# Fitting a minibinder to a CDI immunity protein

The target was a CDI immunity protein domain-containing protein from Bacillota: MMSFEQVIDIFGDYLALDTEMEVCKSRYGYIRVEFHGTGELPGYCSGMVCHTPKELFDLLLSDYESYLEIQRTKGCRNVTEEDKNEIAALCQSHLERWEKGNAR

The starting design was an 83-residue minibinder: MRAFVFFEDENGELRVVEPDFTEDMSEEELEEIAREIADEYLGLEDAEVVPARIEGSDDLFFFVLASEDSPEAVVLQFTLEED

This is the structural model for those sequences.
Amino acid sequence: MMSFEQVIDIFGDYLALDTEMEVCKSRYGYIRVEFHGTGELPGYCSGMVCHTPKELFDLLLSDYESYLEIQRTKGCRNVTEEDKNEIAALCQSHLERWEKGNAR
Amino acid sequence: MRAFVFFEDENGELRVVEPDFTEDMSEEELEEIAREIADEYLGLEDAEVVPARIEGSDDLFFFVLASEDSPEAVVLQFTLEED
């Protein structure tokens, strides 16, 4: 029921923060690219194709969860139970918006 | 001015090739180069090739899909670099 653009709106907060990825509109749906490296040569990008709004939602939720883990741990420590609970709460909020949009 | 195309090959390794392209070439001419790369390095003779621009980069990108239903796209990044 939800459109691609509505899924993008759900993740507007995440997409404004994560500078290592981007979602691109195409005739086949949305393509999520990842940027690697910033040296003298451009890094490579990998592309995941989301043909439906559900595929985009699932991918962005997974990306968001991973992003939150990295932000909390700084890549320097293991996640704690407190980290997991807070991350789950944020992800649950986005899931609830998805569920409300699809209840129609 | 040097021309490069960056991409991940079918083995997941970063490749850099130096085809002969310039700023003056049309998107259609660049798409032909993208199709040649798809055929030669990715083994995709009849790939779906889609031009793209990515925020934060002035480079032209092409997404290469094995079919319209593909769950993945190889990203080709066309770069012109000053000498």
């Amino acid at each position: 029921m939800m459109s691609f653009e509505q899924v993008i709106d759900i993740f507007g907060d995440y997409l404004a923060l994560d500078t290592e990825m981007e979602v691109c509109k195409s005739r086949y749906g949305y393509i999520r690219v990842e940027f690697h490296g910033t040296g003298e040569l451009p890094g490579y990008c990998s592309g995941m194709v989301c043909h439906t709004p559900k595929e985009l939602f699932d991918l962005l939720l997974s990306d968001y969860e991973s992003y939150l883990e990295i932000q909390r741990t700084k890549g320097c420590r293991n996640v704690t139970e407190e980290d997991k609970n807070e991350i789950a709460a944020l992800c649950q909020s986005h899931l609830e918006r998805w569920e409300k949009g699809n209840a129609r | 001015m040097r021309a490069f195309v960056f991409f991940e090959d079918e083995n997941g390794e970063l490749r850099v090739v130096e085809p002969d392209f310039t700023e003056d070439m049309s998107e259609e001419e660049l798409e032909e180069i993208a199709r040649e790369i798809a055929d030669e390095y990715l083994g995709l003779e009849d790939a779906e090739v889609v031009p793209a621009r990515i925020e934060g980069s002035d480079d032209l990108f092409f997404f290469v899909l094995a079919s319209e239903d593909s769950p993945e796209a190889v990203v080709l990044q066309f770069t012109l670099e000053e000498d």

The site spanned several target strands and their loops. Binder F63 lay against target C24, I31 and V33, while the binder's fifth strand ran alongside target C45 to G47. Around this center were the target's L41–Y44 loop, its R27–Y28 loop and its H51.

All structures and outcomes here were computed, and none was measured. Each variant was compared with its parent, the best design up to that point.

## The binder's first strands and the target's P42 loop

Variant L14F/D69M was predicted to preserve affinity, and the parent stayed. Binder F14 traded leucine's contact with target Y44 for L41 and G43, while binder M69 settled against target H51, which aspartate had only grazed. The larger side chains found new neighbors without an apparent net benefit.

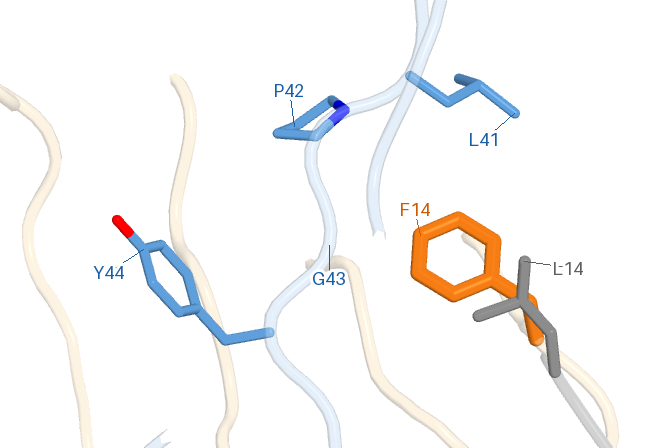
Binder L14F, with the old side chain gray, the new one orange, and target L41, P42, G43 and Y44 blue. In every panel, a dashed line is a polar contact in that particular model; the text counts only contacts that most of the models share.

The predicted effect of F6Y/D69F was neither stronger nor weaker binding, so it was not kept. Binder Y6 rested on target L41 and P42 just as phenylalanine had, and binder position 69 still only brushed target H51.

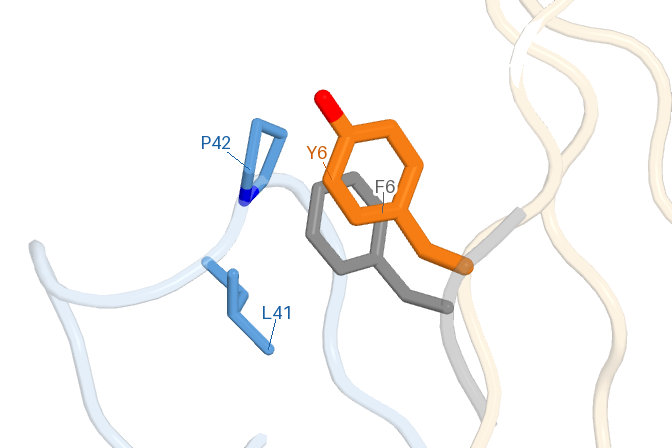
Binder F6Y beside target L41 and P42.

The E8W/A73Y mutations severely compromised predicted affinity. Binder E8 had leaned on target Y44, and binder A73 had shared a backbone hydrogen bond with target G47. The variant could not be placed reliably, so crowding by the large rings is only a possible explanation.

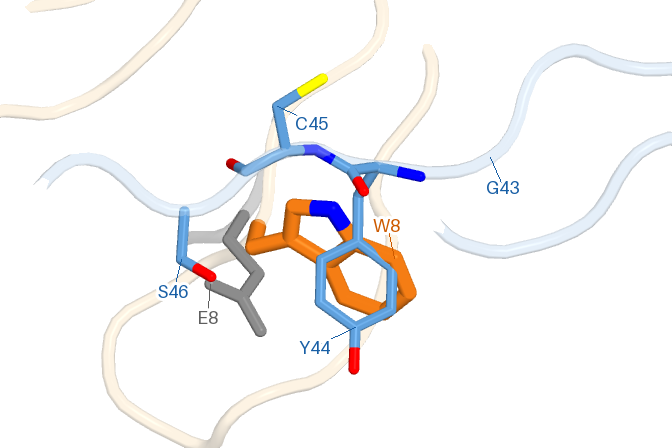
Binder E8W, laid onto the parent's pose, near target G43, Y44, C45 and S46.

For F6K/E8I, modelled binding was on par with the parent's, and the starting design remained. Binder K6 left target L41, kept P42 and hydrogen-bonded to the G43 backbone. Binder I8 still met target Y44, suggesting that this contact needed no charge.

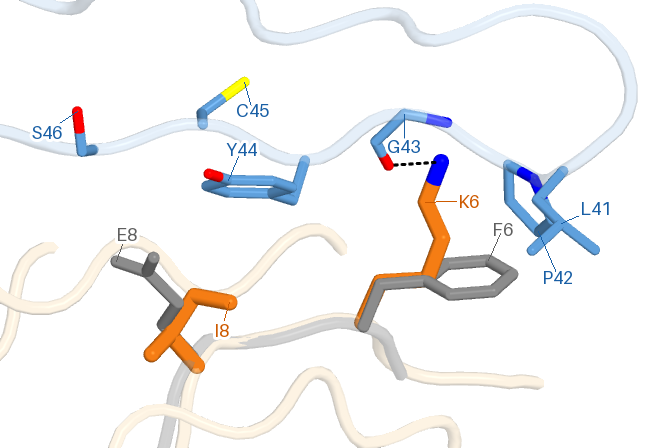
Binder E8I and F6K along target L41 through S46.

## The edges of the site, near target H51 and R27

Variant F6Q/P71R was predicted to enhance affinity and became the parent. Binder Q6 kept phenylalanine's contact with target L41 and hydrogen-bonded to the P42 backbone. Binder R71 retained proline's backbone pairing with target V49, added a hydrogen bond to that backbone, and formed a salt bridge with target E55. A long, positive side chain plausibly suited this acidic neighbor, though neither mutation was tested alone.

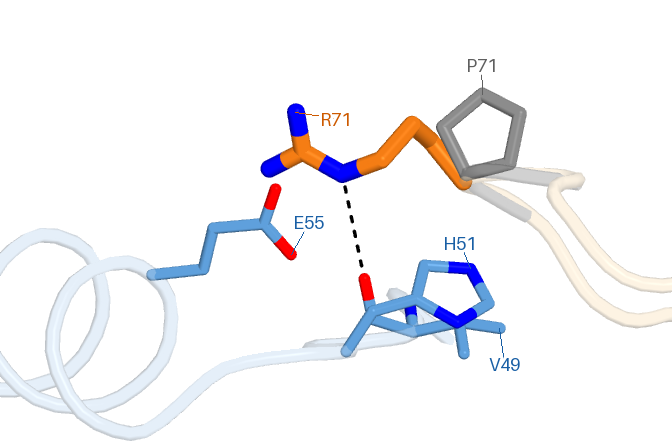
Binder P71R with target V49, H51 and E55.

The expected effect of Q6Y/V50Q was stronger binding, and both mutations were carried forward. Binder Y6 lay against target P42, giving up glutamine's hydrogen bond. Where binder V50 had touched target Y28, glutamine reached target S26 and R27 and hydrogen-bonded to the R27 backbone, which a valine side chain cannot do.

Elsewhere, binder E8 gained a backbone pairing with target G43, while binder E48 lost its salt bridge to target R27. Binder Y6 had appeared in a neutral variant earlier, which hints at a role for Q50 without isolating it.

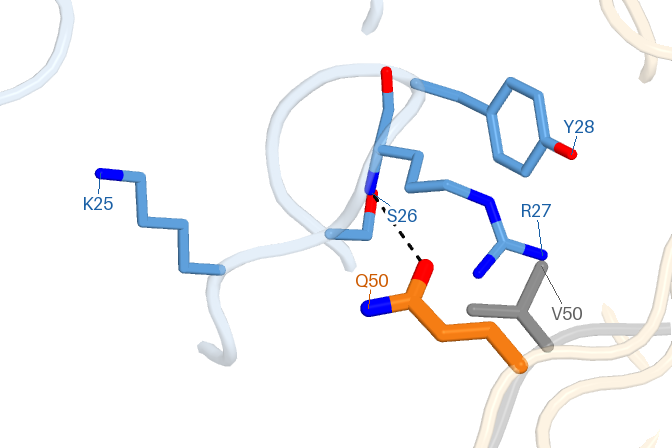
Binder V50Q beside target K25, S26, R27 and Y28.

## Along the binder's sheet

The S70V/A73P mutations sharply reduced computed affinity. Binder V70 kept the backbone hydrogen bond to target H51, but binder P73 touched target V49 instead of pairing with G47, and the binder shifted. Proline has no backbone NH and fits poorly in strands, which may explain the disruption.

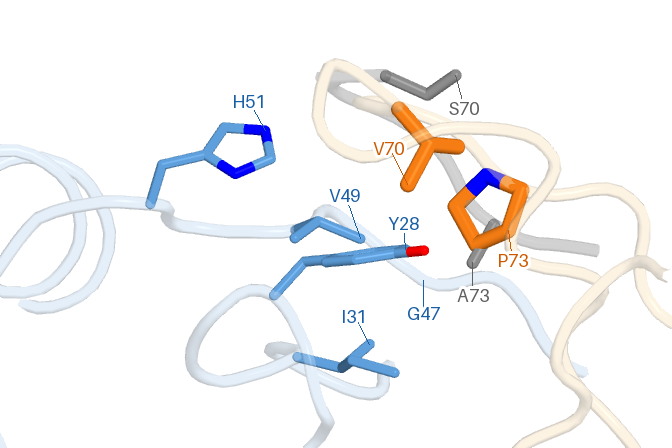
Binder A73P and S70V among target Y28, I31, G47, V49 and H51.

For Y6E/L65T, predicted binding was far weaker than the parent's. Binder E6 still met target P42. Binder L65 had nestled against target Y28 and V49, whereas threonine scarcely reached the latter. A shorter, more polar side chain probably covered this hydrophobic patch poorly, although the new charge may also have mattered.

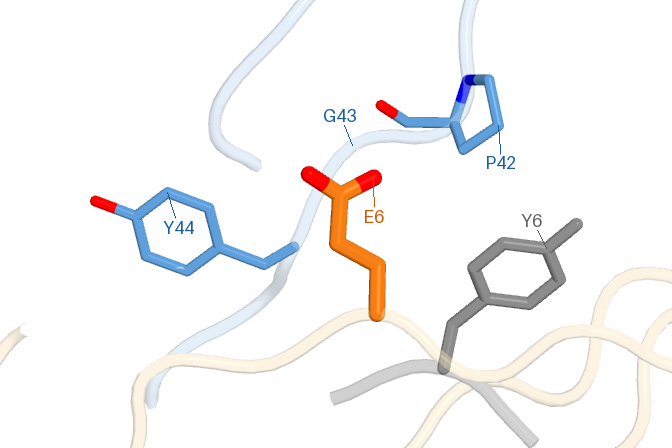
Binder Y6E near target P42, G43 and Y44.

Variant F7L/V49P was predicted to lower affinity greatly. Binder F7 had skimmed target G43, and the backbone of binder V49 had hydrogen-bonded to target R27. Neither replacement held a lasting contact. Binder Y6, E8 and L14 also lost contacts with the target's P42 loop, suggesting a wider disturbance of the sheet.

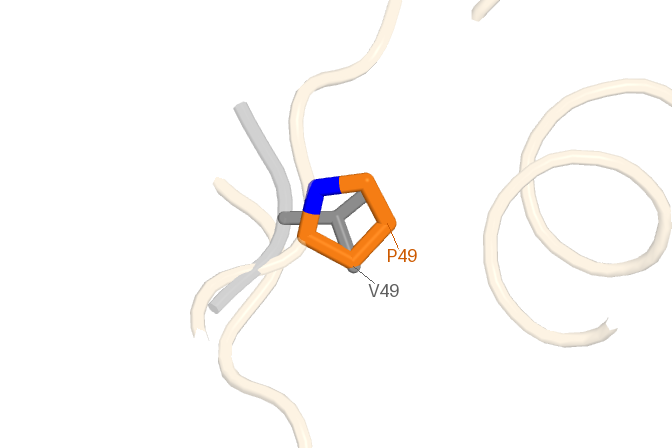
Binder V49P, with no target residue close enough to draw.

## The binder loop facing target H51, and its flanking strands

The predicted effect of D69H/S70F was much weaker binding. Binder H69 lost aspartate's backbone hydrogen bond to target H51, though binder F70 kept its own. Binder L65 also came away from target V49, so the bulkier loop may have unsettled the adjoining strand.

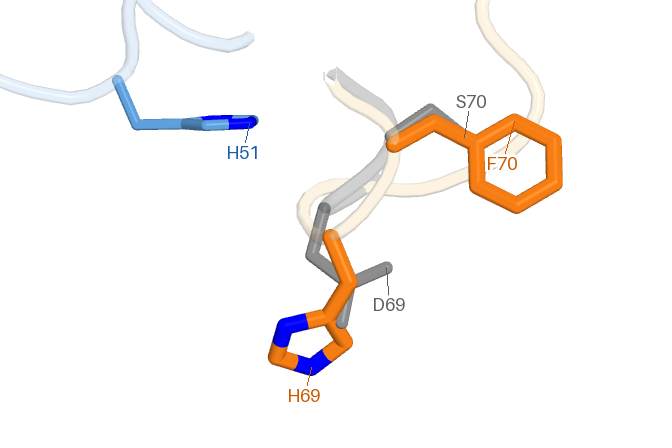
Binder S70F and D69H beside target H51.

The G12I/S70Y mutations cut modelled affinity steeply. Binder G12 had only grazed target Y44, and isoleucine found no stable partner. Binder Y70 lost serine's backbone hydrogen bond to target H51. Both small residues may have allowed local shapes that larger ones could not easily adopt.

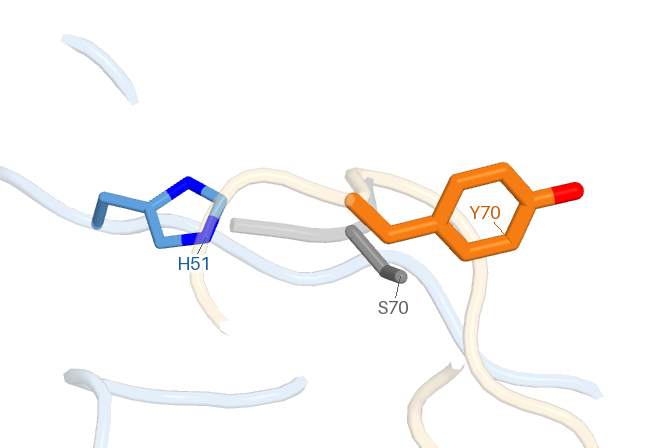
Binder S70Y next to target H51.

With Y6F/V75G, computed binding fell far below the parent's. Binder Y6 had rested on target P42 and binder V75 on target C45 and S46, but no dependable complex emerged for the variant. Because the starting design accommodated F6, suspicion falls on glycine, which removes a side chain and tends to loosen strands.

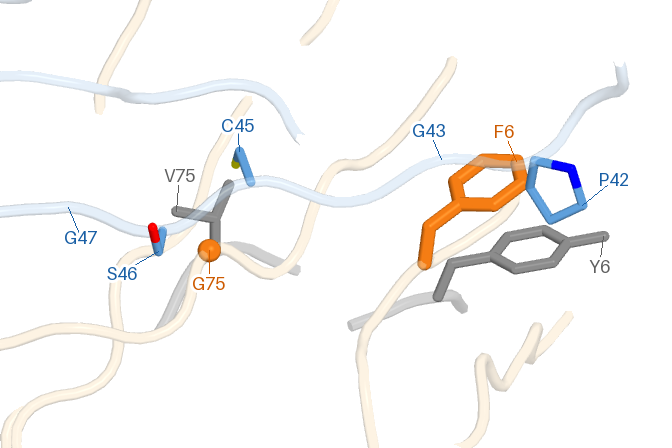
Binder V75G and Y6F with target P42, G43, C45, S46 and G47.

Variant S70T/V75I was predicted to lower affinity. Binder T70 preserved the backbone bond to target H51, and binder I75 added target V33 to valine's contacts. However, hydrogen bonds from binder E8 to target G43 and binder E48 to target Y28 disappeared. Extra local contact may have come at the expense of the wider fit.

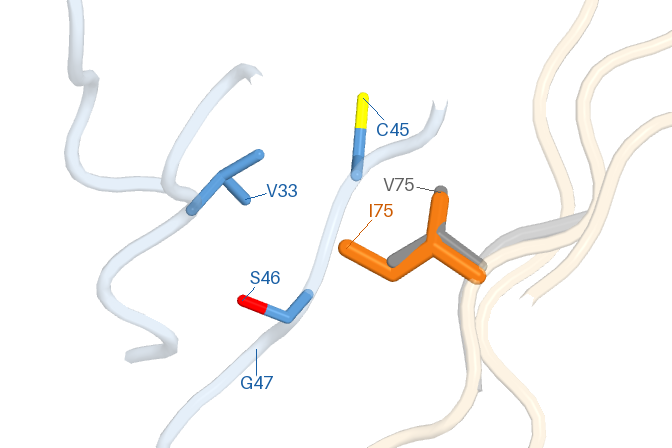
Binder V75I among target V33, C45, S46 and G47.

The expected effect of L65Y/S70F was far weaker binding. Binder Y65 stayed against target Y28 but exchanged target V49 for a hydrogen bond to the R27 backbone. Binder F70 kept its bond to target H51 and also pressed on Y28. Binder E8 and Q77 lost their bonds to target G43, perhaps because the added rings changed how the sheet sat.

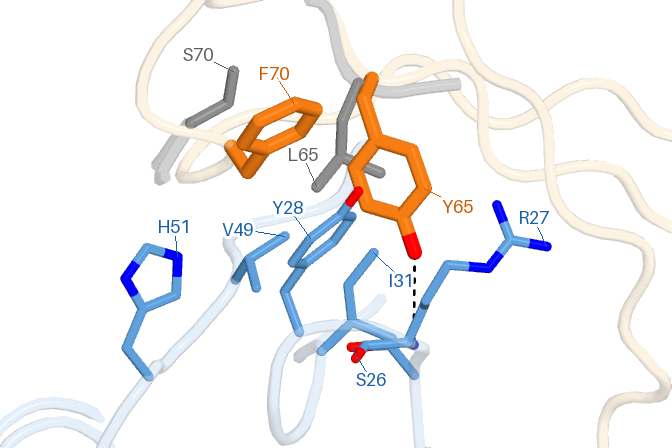
Binder L65Y and S70F near target R27, Y28, V49 and H51.

## The target's G43–V49 stretch

The Y6L/D69N mutations reduced predicted affinity. Binder L6 touched target Y44 as well as P42, and binder N69 retained the backbone bond to target H51. Binder E8 and L14 both lost contacts with target G43, a possible source of the decline.

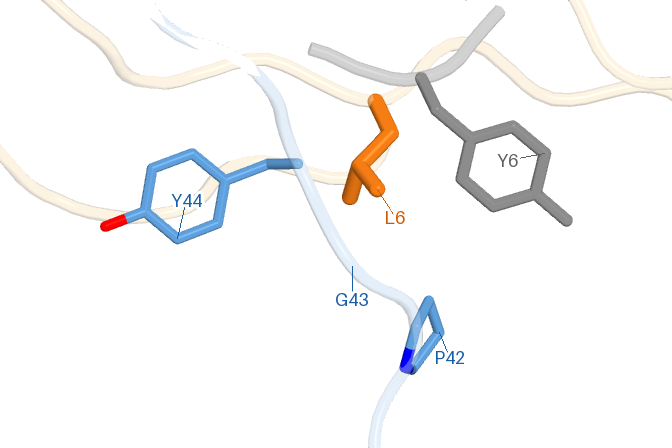
Binder Y6L beside target P42, G43 and Y44.

For E8H/E48I, modelled binding was much weaker than the parent's. In this parent, binder E8 hydrogen-bonded to target H36 and the backbones of G43 and C45, whereas histidine merely brushed Y44 and C45. Binder I48 still touched target Y28 but could not supply glutamate's hydrogen bond. Either polar loss could have contributed.

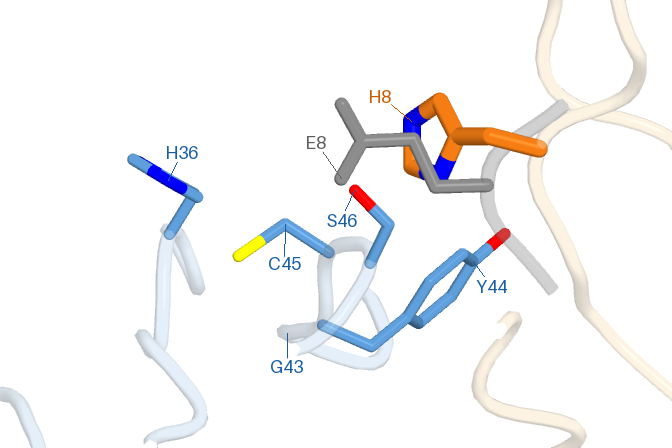
Binder E8H with target H36 and G43 through S46.

Variant G12V/A73I was predicted to lower affinity sharply. Binder V12 lost glycine's faint contact with target Y44. Binder I73 lodged against target I31, G47 and M48, but alanine's backbone pairing with G47 vanished, as did that of binder R71 with target V49. The branched side chain probably held the backbones apart.

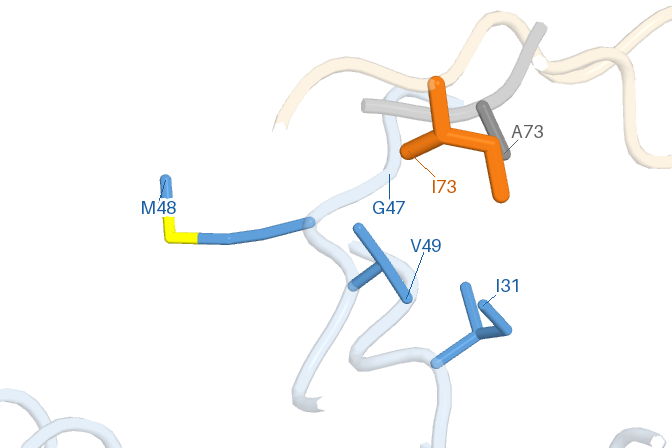
Binder A73I among target I31, G47, M48 and V49.

The computed effect of E8L/R71P was weaker binding. Binder L8 retained contact with target Y44 but none of glutamate's hydrogen bonds. Binder P71 still paired with target V49, although nearby binder D69 lost its bond to target H51. The similar E8I mutation had been tolerated in a parent lacking those glutamate bonds, so context may have mattered, as may the loss of arginine.

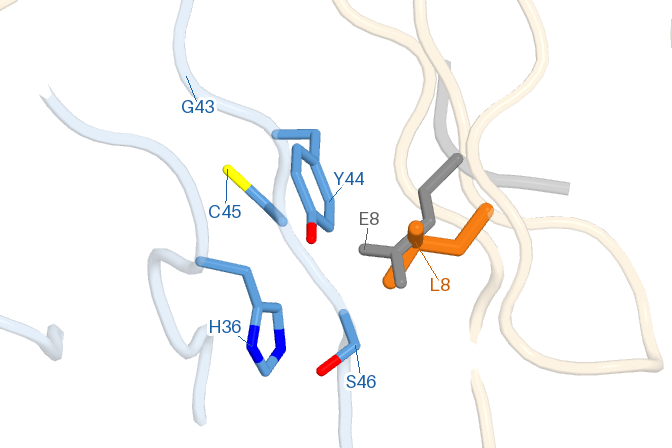
Binder E8L near target H36 and G43 through S46.

## What this target wants from a binder

The best design was the Q6Y/V50Q variant, which differed from the start by F6Y, V50Q and P71R. Its interface was confidently modelled, and it was predicted to bind far better than the starting design: MRAFVYFEDENGELRVVEPDFTEDMSEEELEEIAREIADEYLGLEDAEVQPARIEGSDDLFFFVLASEDSREAVVLQFTLEED

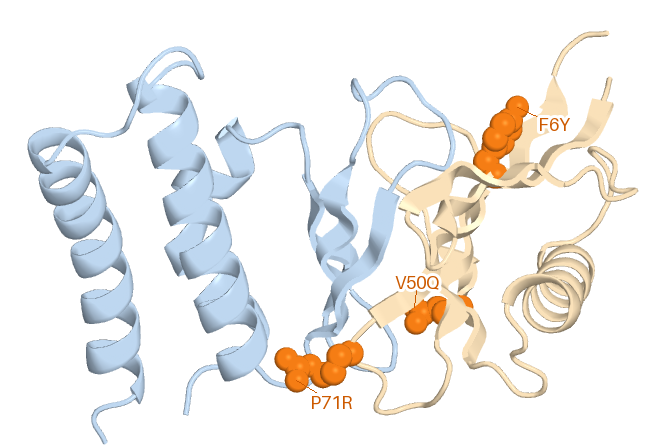
The final complex, with the target pale blue, the binder pale orange, and side chains that differ from the start as orange spheres.

The predictions favored a hydrophobic center bordered by hydrogen bonds, many involving backbone. Binder I54, F63, L65 and V75 supplied the nonpolar surface, although I54 and F63 were never varied. Small residues at binder S70 and A73 appeared to suit the close approach to target H51 and G47.

At the edges, the favored design used polar side chains with reach: binder E8 toward target H36 and C45, binder E48 toward target Y28, and binder Q50 toward the target R27 backbone. Binder Y6 covered target P42, though several side chains could make that contact. Binder R71 paired with the target V49 backbone, but its salt bridge did not persist in the final model.

Mutations came in pairs, so lessons about single positions remain inferences. On the binder, the predictions argued against proline at strand positions 49 and 73, added bulk at 12, 70 and 73, and either shrinking or enlarging L65 and V75. They favored keeping the backbone hydrogen bonds intact over adding side-chain contact at their expense.